Side-chain replacements in a nanobody against a DUF1841 family protein

The target, a DUF1841 family protein from Betaproteobacteria, posed a problem of mixed chemistry. Its site combined helices rich in leucine and other nonpolar residues with polar and acidic patches, so a binder had to cover a greasy surface while accommodating the charges beside it. Every structure and outcome here was computed, each effect coming from a comparison of predicted interfaces, and nothing was measured.

Target sequence: MKEYNPESAPEPESWLELDEQERLLLVERYHRLERIKLPNLTMHALFHTIVENQIASNLEPVVGAVERLMKEGLSRHDAVHAVGSVVAEHLFELLKNKPDDDAATTQARYNAAVERLNATSWRGGQR

Starting nanobody (VHH): DVQLVESGGGLVQPGGSLRLSCAASESPFSNNEWAWYRQGPGEQRELVAVILSERYSLYADSVKGRFTISRDNAKNMVYLLMSNLRPEDTAVYYCNRFFRGPWGQGTQVTVSS

The two are predicted to dock like this:
């Protein structure tokens, strides 16, 4: 894969066969070339890439959320960013707060947050 | 299916070091995001470290500066190097794909004099 455009979902096998640094550089390059102003481009690209990895790995709550958000009017790029904001928020809380005492609760909490995303609240504010 | 085997735990004195290993043996090592969690006696399982890429790792405040997460993609291995261990680091340690189950049995680390 020589180029990445967030509006076109990459083929899952082709995406997952890329070296991890190459995936990150593709996403980072896209945001840089499109002149998207970001406080921390590298961290933004990391979370964007995590979401694409989850989609390519068929993590159903994420795949479903992106499809739903697009039906609600978001571009695919904005839908990926919306899920990426949940990834970032959840990771930050996990690093500072203890989770519940089982893995199903931790994953269910992430899944529930992703399922609660909607286009209206995403457009109304940044998380 | 991903099969996860944690190893490298043991009994160590305060100030000591251990390296934990996680082998992912039955799936492509296609997901770059891996994490170590720990569960101390009577505690919830907490995130300890996450590696988001070869160059970007994040740590819980309680272990920052003492623990290092790394991975070897050619060997499908994830590591946690623990230095300057304290009694409060005593826990069962688990590796996992970030936001993915299932959990392995973990490896016990006990820090006591």

Residues are numbered sequentially along each chain, not by an antibody scheme. Each mutant was built on the best design so far, called the incumbent, and compared with it.

(1) R55K/F99A changed the binder's R55, which grazed target Q21, and its CDR3 residue F99, which lay against target V87, H90 and Y110. Predicted affinity fell, and the starting design stayed. K55 still grazed Q21, while A99 only brushed its neighbours. Losing the ring's nonpolar surface was the likelier cause, though the replacements were not separated.

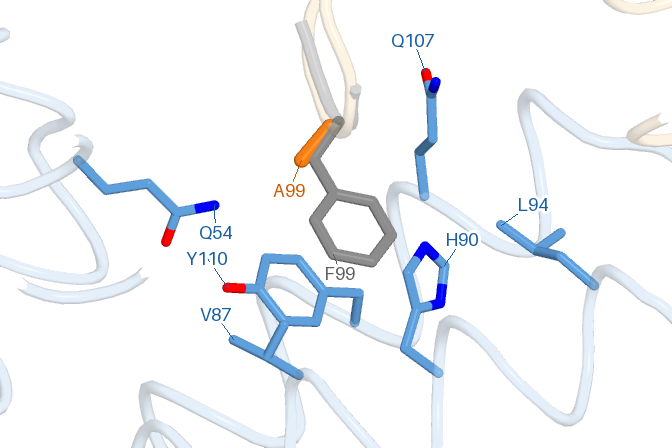
F99A near target V87, H90 and Y110, with the old side chain in gray, the new one in orange and target residues in blue. Dashes in these pictures mark polar contacts in a single prediction; the text follows the consensus of the predictions, so the two can differ.

(2) E54R reversed a charge in CDR2, where the binder's glutamate had sat close to target D19 and E20 and made a backbone hydrogen bond to E20. It rendered the binder far more potent in the prediction and became the incumbent. R54 kept that bond and formed salt bridges with both acids, so the gain probably came from turning repulsion into attraction.

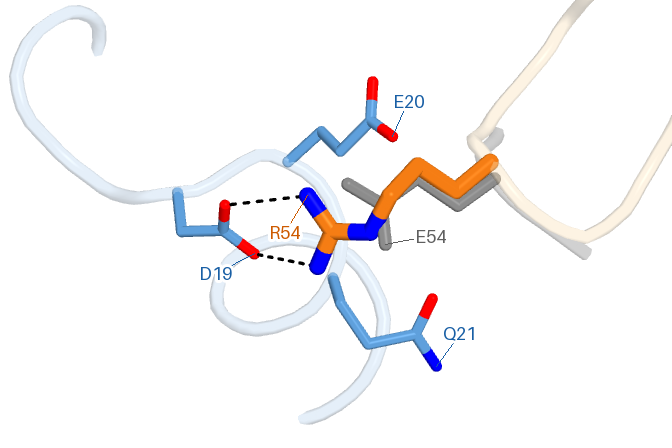
E54R beside target D19, E20 and Q21.

(3) E33I/F99V replaced CDR1's E33, which touched target I50 and hydrogen-bonded to N53, and F99, which contacted target V87, H90, T106 and Y110. This mutant was predicted to bind more weakly than the incumbent. I33 kept I50 but could not bond to N53. V99 gained a backbone bond to target Q107, yet of its old partners held only Y110. Valine may have been too short, although either replacement could have contributed.

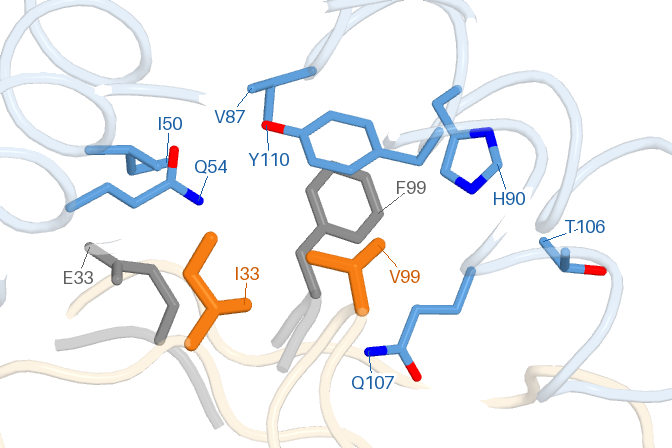
E33I and F99V with target I50, V87, H90 and Y110.

(4) L52V shortened a CDR2 side chain that rested on target L46. The modelled binder was neither stronger nor weaker, and leucine was retained. V52 touched both L46 and I50, suggesting that either aliphatic residue could serve on this nonpolar patch.

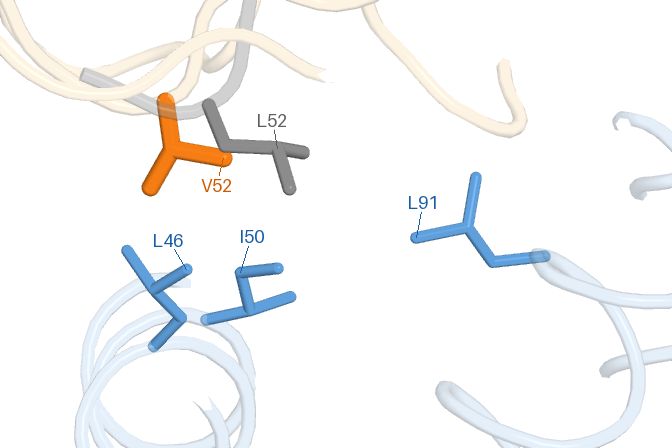
L52V among target L46, I50 and L91.

(5) N31A/F98L altered CDR1's N31, which had no stable target contact, and CDR3's F98, which lay on target L91. The pair helped predicted binding and was carried forward with E54R. A31 settled against target L16, and although L98 hardly reached L91, the binder's F99 now did. The new nonpolar contacts may have helped, but neither replacement could be credited alone.

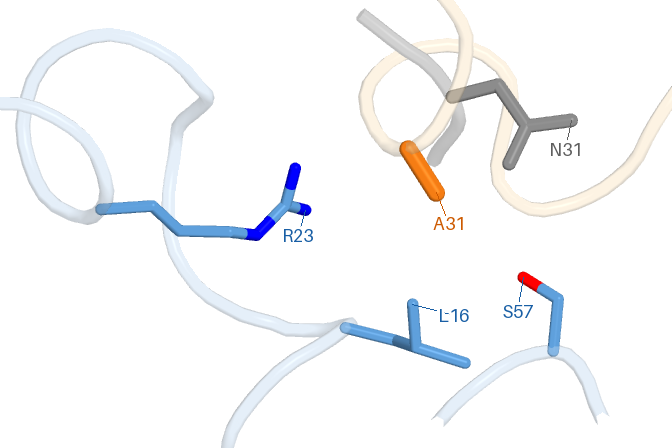
N31A near target L16, R23 and S57.

(6) R100Y replaced a CDR3 arginine that only skimmed target L59 and Q107. Computed affinity dropped, and the mutant was set aside. Y100 leaned on L59, but framework Q44 exchanged its hydrogen bonds to the backbone of target P99 and D101 for one to D102, and framework Y37 left target A103. The ring may have shifted the binder against that loop.

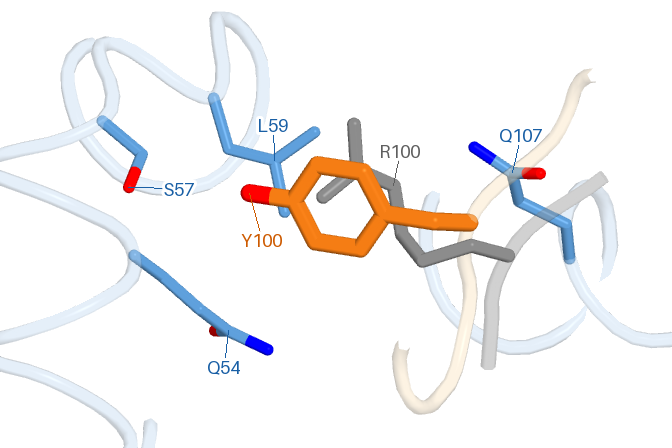
R100Y near target S57, L59 and Q107.

(7) E33Q removed the charge from the binder residue that met target I50 and N53. It left predicted potency about the same, so glutamate stayed. Q33 held I50 without the hydrogen bond to N53, which suggested that neither the charge nor that bond was essential.

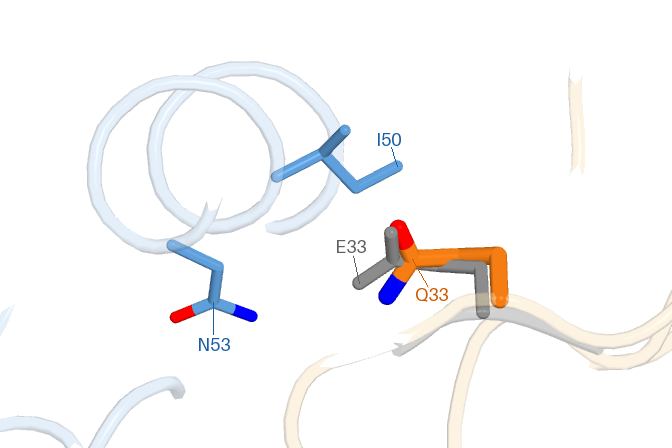
E33Q beside target I50 and N53.

(8) A31P/L98A changed the binder's A31, which sat on target L16, and L98, at the edge of target L91. This mutant was modelled as binding far more weakly than the incumbent. P31 left L16 and merely grazed E20 and R23, A98 made no lasting contact, and the binder's E33 lost its bond to N53. Proline may have distorted CDR1, or alanine may have left CDR3 poorly supported.

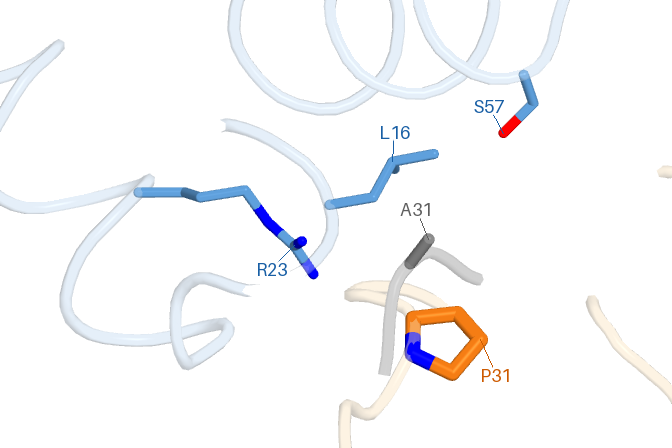
A31P near target L16, R23 and S57.

(9) V50Y enlarged a CDR2 residue that pressed on target L91. The mutant was predicted to be much the weaker binder and was discarded. Y50 reached both L46 and L91, but the binder's R54 lost its backbone bond to E20, and Q44 lost its bonds to target P99 and D101. Losses so far apart suggested that the ring was too large and displaced the binder.

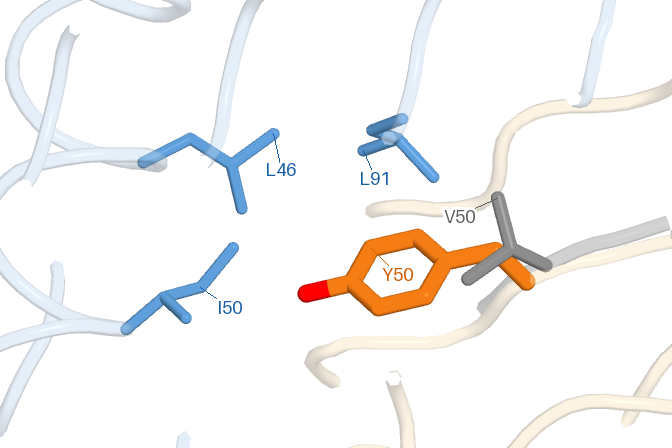
V50Y among target L46, I50 and L91.

(10) P28I/G101D replaced CDR1's P28, which had no steady contact, and CDR3's G101, whose backbone hydrogen-bonded to target Q107. The pair improved predicted binding and joined the incumbent. The binder's D101 kept that bond and also packed against Q107, while I28 stayed clear of the target. The added contact was a plausible cause, but an effect of I28 on loop shape could not be excluded.

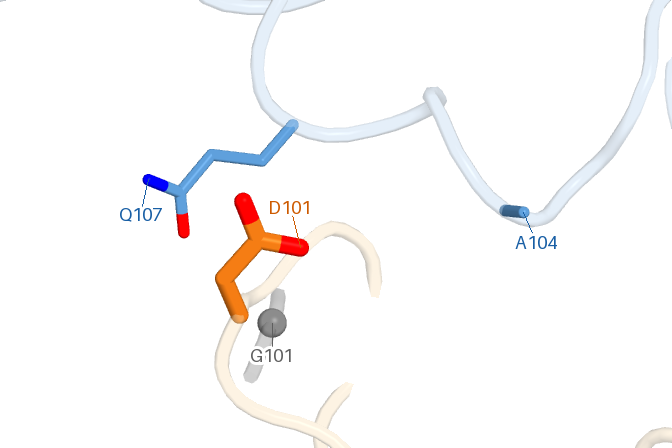
G101D beside target A104 and Q107.

(11) A31N/Y59M restored asparagine at binder position 31, where alanine now only brushed target L16, R23, N53 and S57, and replaced CDR2's Y59, which skimmed target L95. Predicted affinity declined, and the incumbent stood. N31 lay on L16 and M59 still skimmed L95, so these contacts did not explain the decline. Elsewhere, the binder's L52 and F99 lost target L91 and L94, respectively.

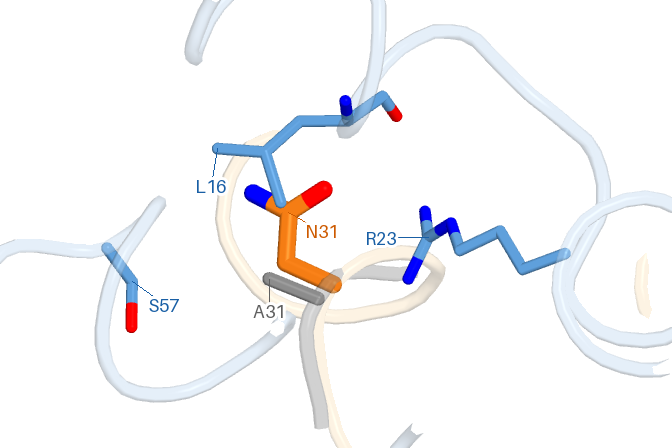
A31N near target L16, R23 and S57.

(12) E33Y/Y56V changed the binder's E33, on target I50 and N53, and CDR2's Y56, on target M43 and L46. It made the modelled binder far less potent and was not kept. Y33 retained both partners, while V56 held only L46. Nearby, the binder's S53 lost a hydrogen bond to target Q21 and R54 its backbone bond to E20. The new ring may have crowded CDR2, though valine's share was unknown.

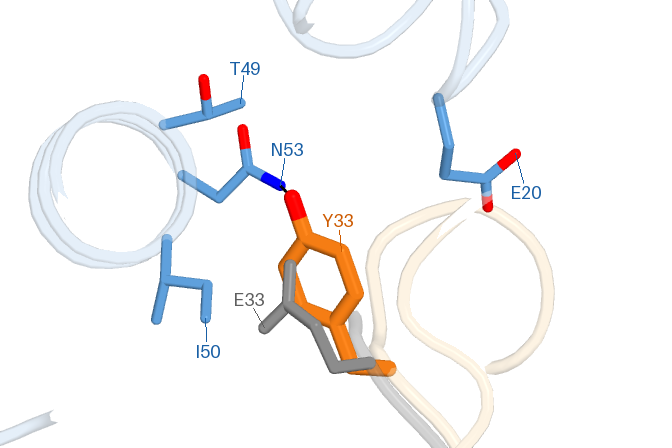
E33Y with target E20, T49, I50 and N53.

(13) V50A/R100L replaced the binder's V50, on target L91, and R100, which lightly touched target L59, T106 and Q107. This mutant was expected to bind about as strongly as the incumbent, which stayed. A50 scarcely reached L91, whereas L100 rested on L59 and Q107. Both changes may have been harmless, or a loss may have offset a gain.

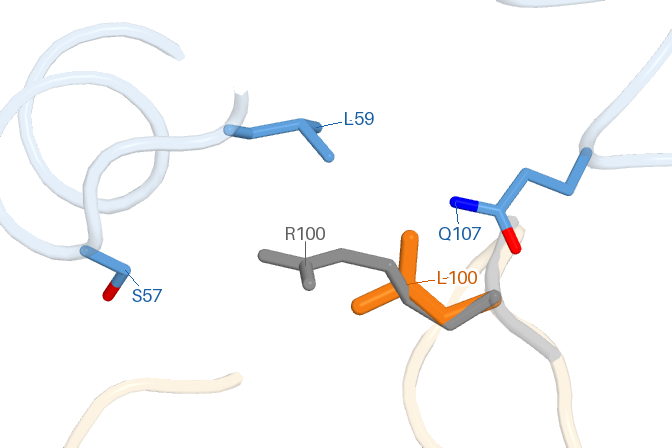
R100L near target S57, L59 and Q107.

(14) Y56N removed the binder ring that covered target M43 and L46. The mutant came out neither stronger nor weaker in the prediction and was not adopted. N56 kept only L46, so the ring and its M43 contact appeared dispensable. That cast more suspicion on E33Y in mutant 12, although valine need not behave like asparagine.

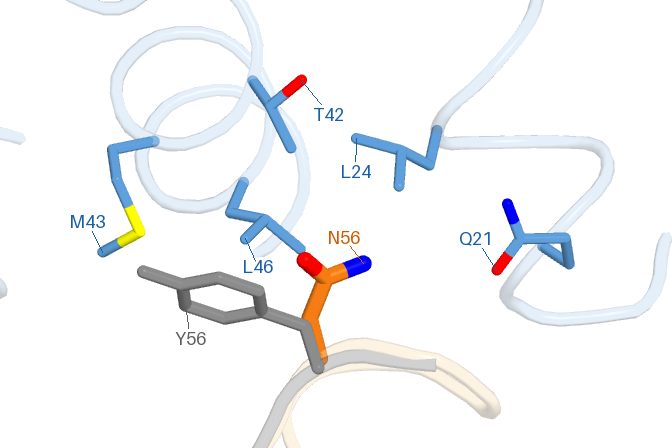
Y56N near target L24, M43 and L46.

(15) F99L replaced the binder ring that by now touched target V87, H90, L91, L94, T106 and Y110. It made little difference to predicted binding, and phenylalanine remained. L99 kept V87, T106 and Y110. Set beside the alanine and valine mutants, this suggested that nonpolar reach mattered more than aromaticity.

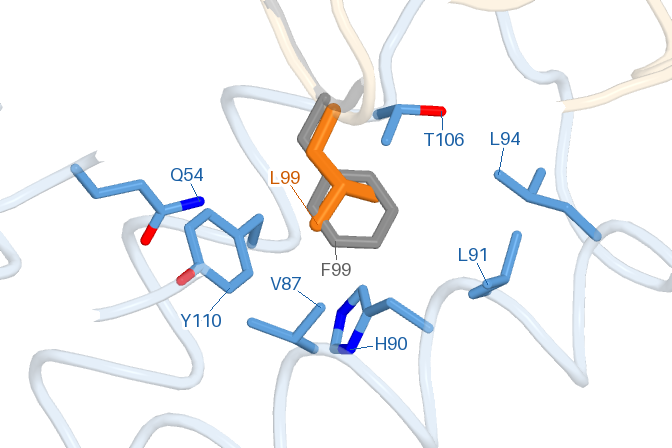
F99L among target V87, H90, L91, L94, T106 and Y110.

(16) S30Y/E33Y placed tyrosines in CDR1 at S30, whose backbone bonded to target R23, and at E33, the partner of target I50 and N53. Computed affinity fell sharply, leaving the incumbent in place. Y30 made no stable contact. Y33 kept both partners and added a hydrogen bond to E20, but framework R45 lost target D102 and A104. Both mutants containing Y33 had fared badly, hinting at excess bulk, though it was never tested alone.

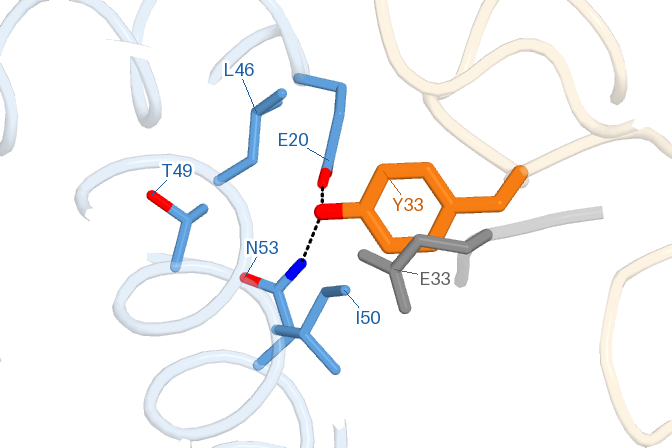
E33Y with target E20, L46, I50 and N53.

(17) Y56P/R100D replaced the binder's Y56, on target M43 and L46, and R100, at the fringe of target L59, T106 and Q107. It rendered the binder far less potent in the prediction and was dropped. No reliable pose emerged, so the contacts offered no explanation. Proline might have disrupted CDR2, or aspartate might have been unwelcome near an acidic target.

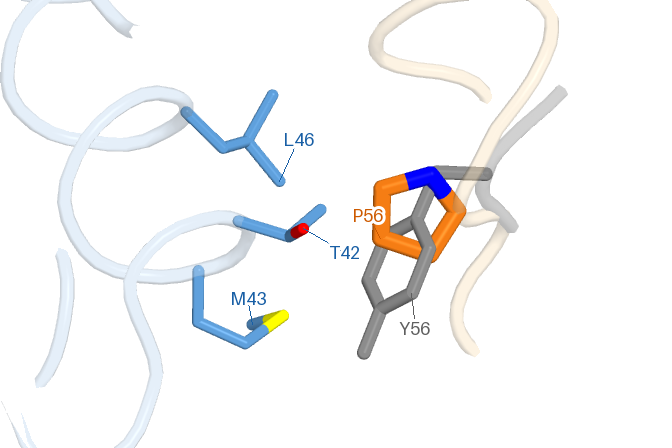
Y56P near target T42, M43 and L46.

(18) A31K lengthened the binder residue that brushed target L16, R23, N53 and S57. This mutant was predicted to bind about as well as the incumbent, and alanine stayed. K31 lay against L16, presumably through its aliphatic stem, suggesting that the position had room for a long, flexible side chain.

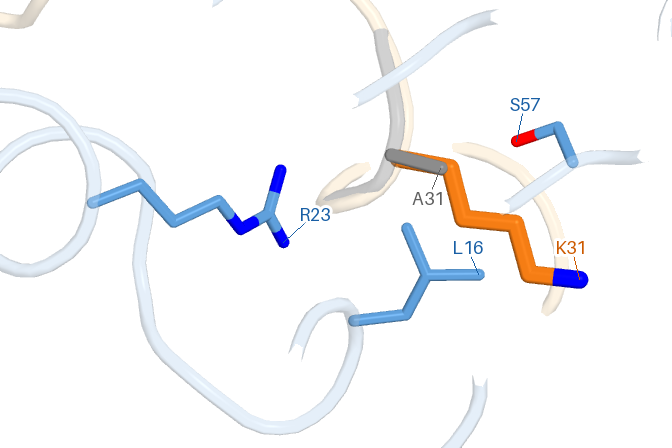
A31K near target L16, R23 and S57.

The best design overall was mutant 10, carrying P28I/N31A/E54R/F98L/G101D. It was predicted to bind far better than the starting nanobody, with a confidently modelled interface.

Final sequence: DVQLVESGGGLVQPGGSLRLSCAASESIFSANEWAWYRQGPGEQRELVAVILSRRYSLYADSVKGRFTISRDNAKNMVYLLMSNLRPEDTAVYYCNRLFRDPWGQGTQVTVSS

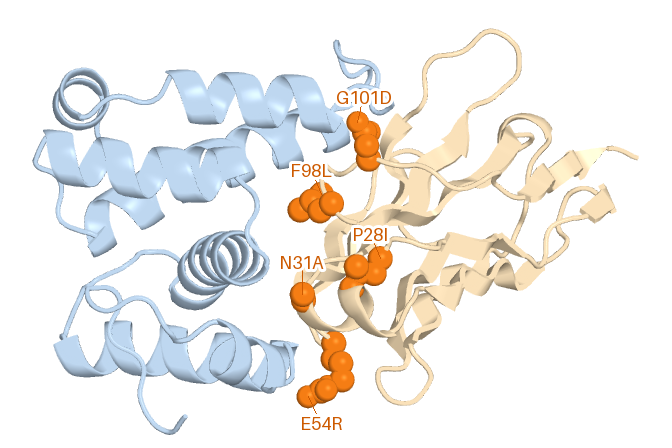
The final complex, with the target in pale blue, the binder in pale orange and side chains that differ from the start as orange spheres.

The predictions most clearly favored a positive charge at binder position 54, where arginine paired with target D19 and E20. They also favored a sizeable nonpolar residue at 99, phenylalanine or leucine, against target V87, T106 and Y110. Modest aliphatic residues at 50 and 52 suited target L46 and L91, while the binder's L47 and L58 covered the neighbouring L94, L95 and F92. Glutamate or glutamine served at 33 against target I50, and 31 and 56 tolerated some variety. The binder's D101 met target Q107, and framework Y37, Q44, R45 and W103 lined the target's D102 to A104 stretch. The gains from N31A/F98L and P28I/G101D were established only as pairs.

The predictions argued against an acid at 54 and against tyrosine at 50 or 100. On the weaker evidence of paired replacements, they also disfavored tyrosine at 33, short side chains at 99, and the combinations that put proline at 31 or 56. A large ring that gained local contacts repeatedly came with losses elsewhere, so the predictions favored matching charge and size over adding bulk.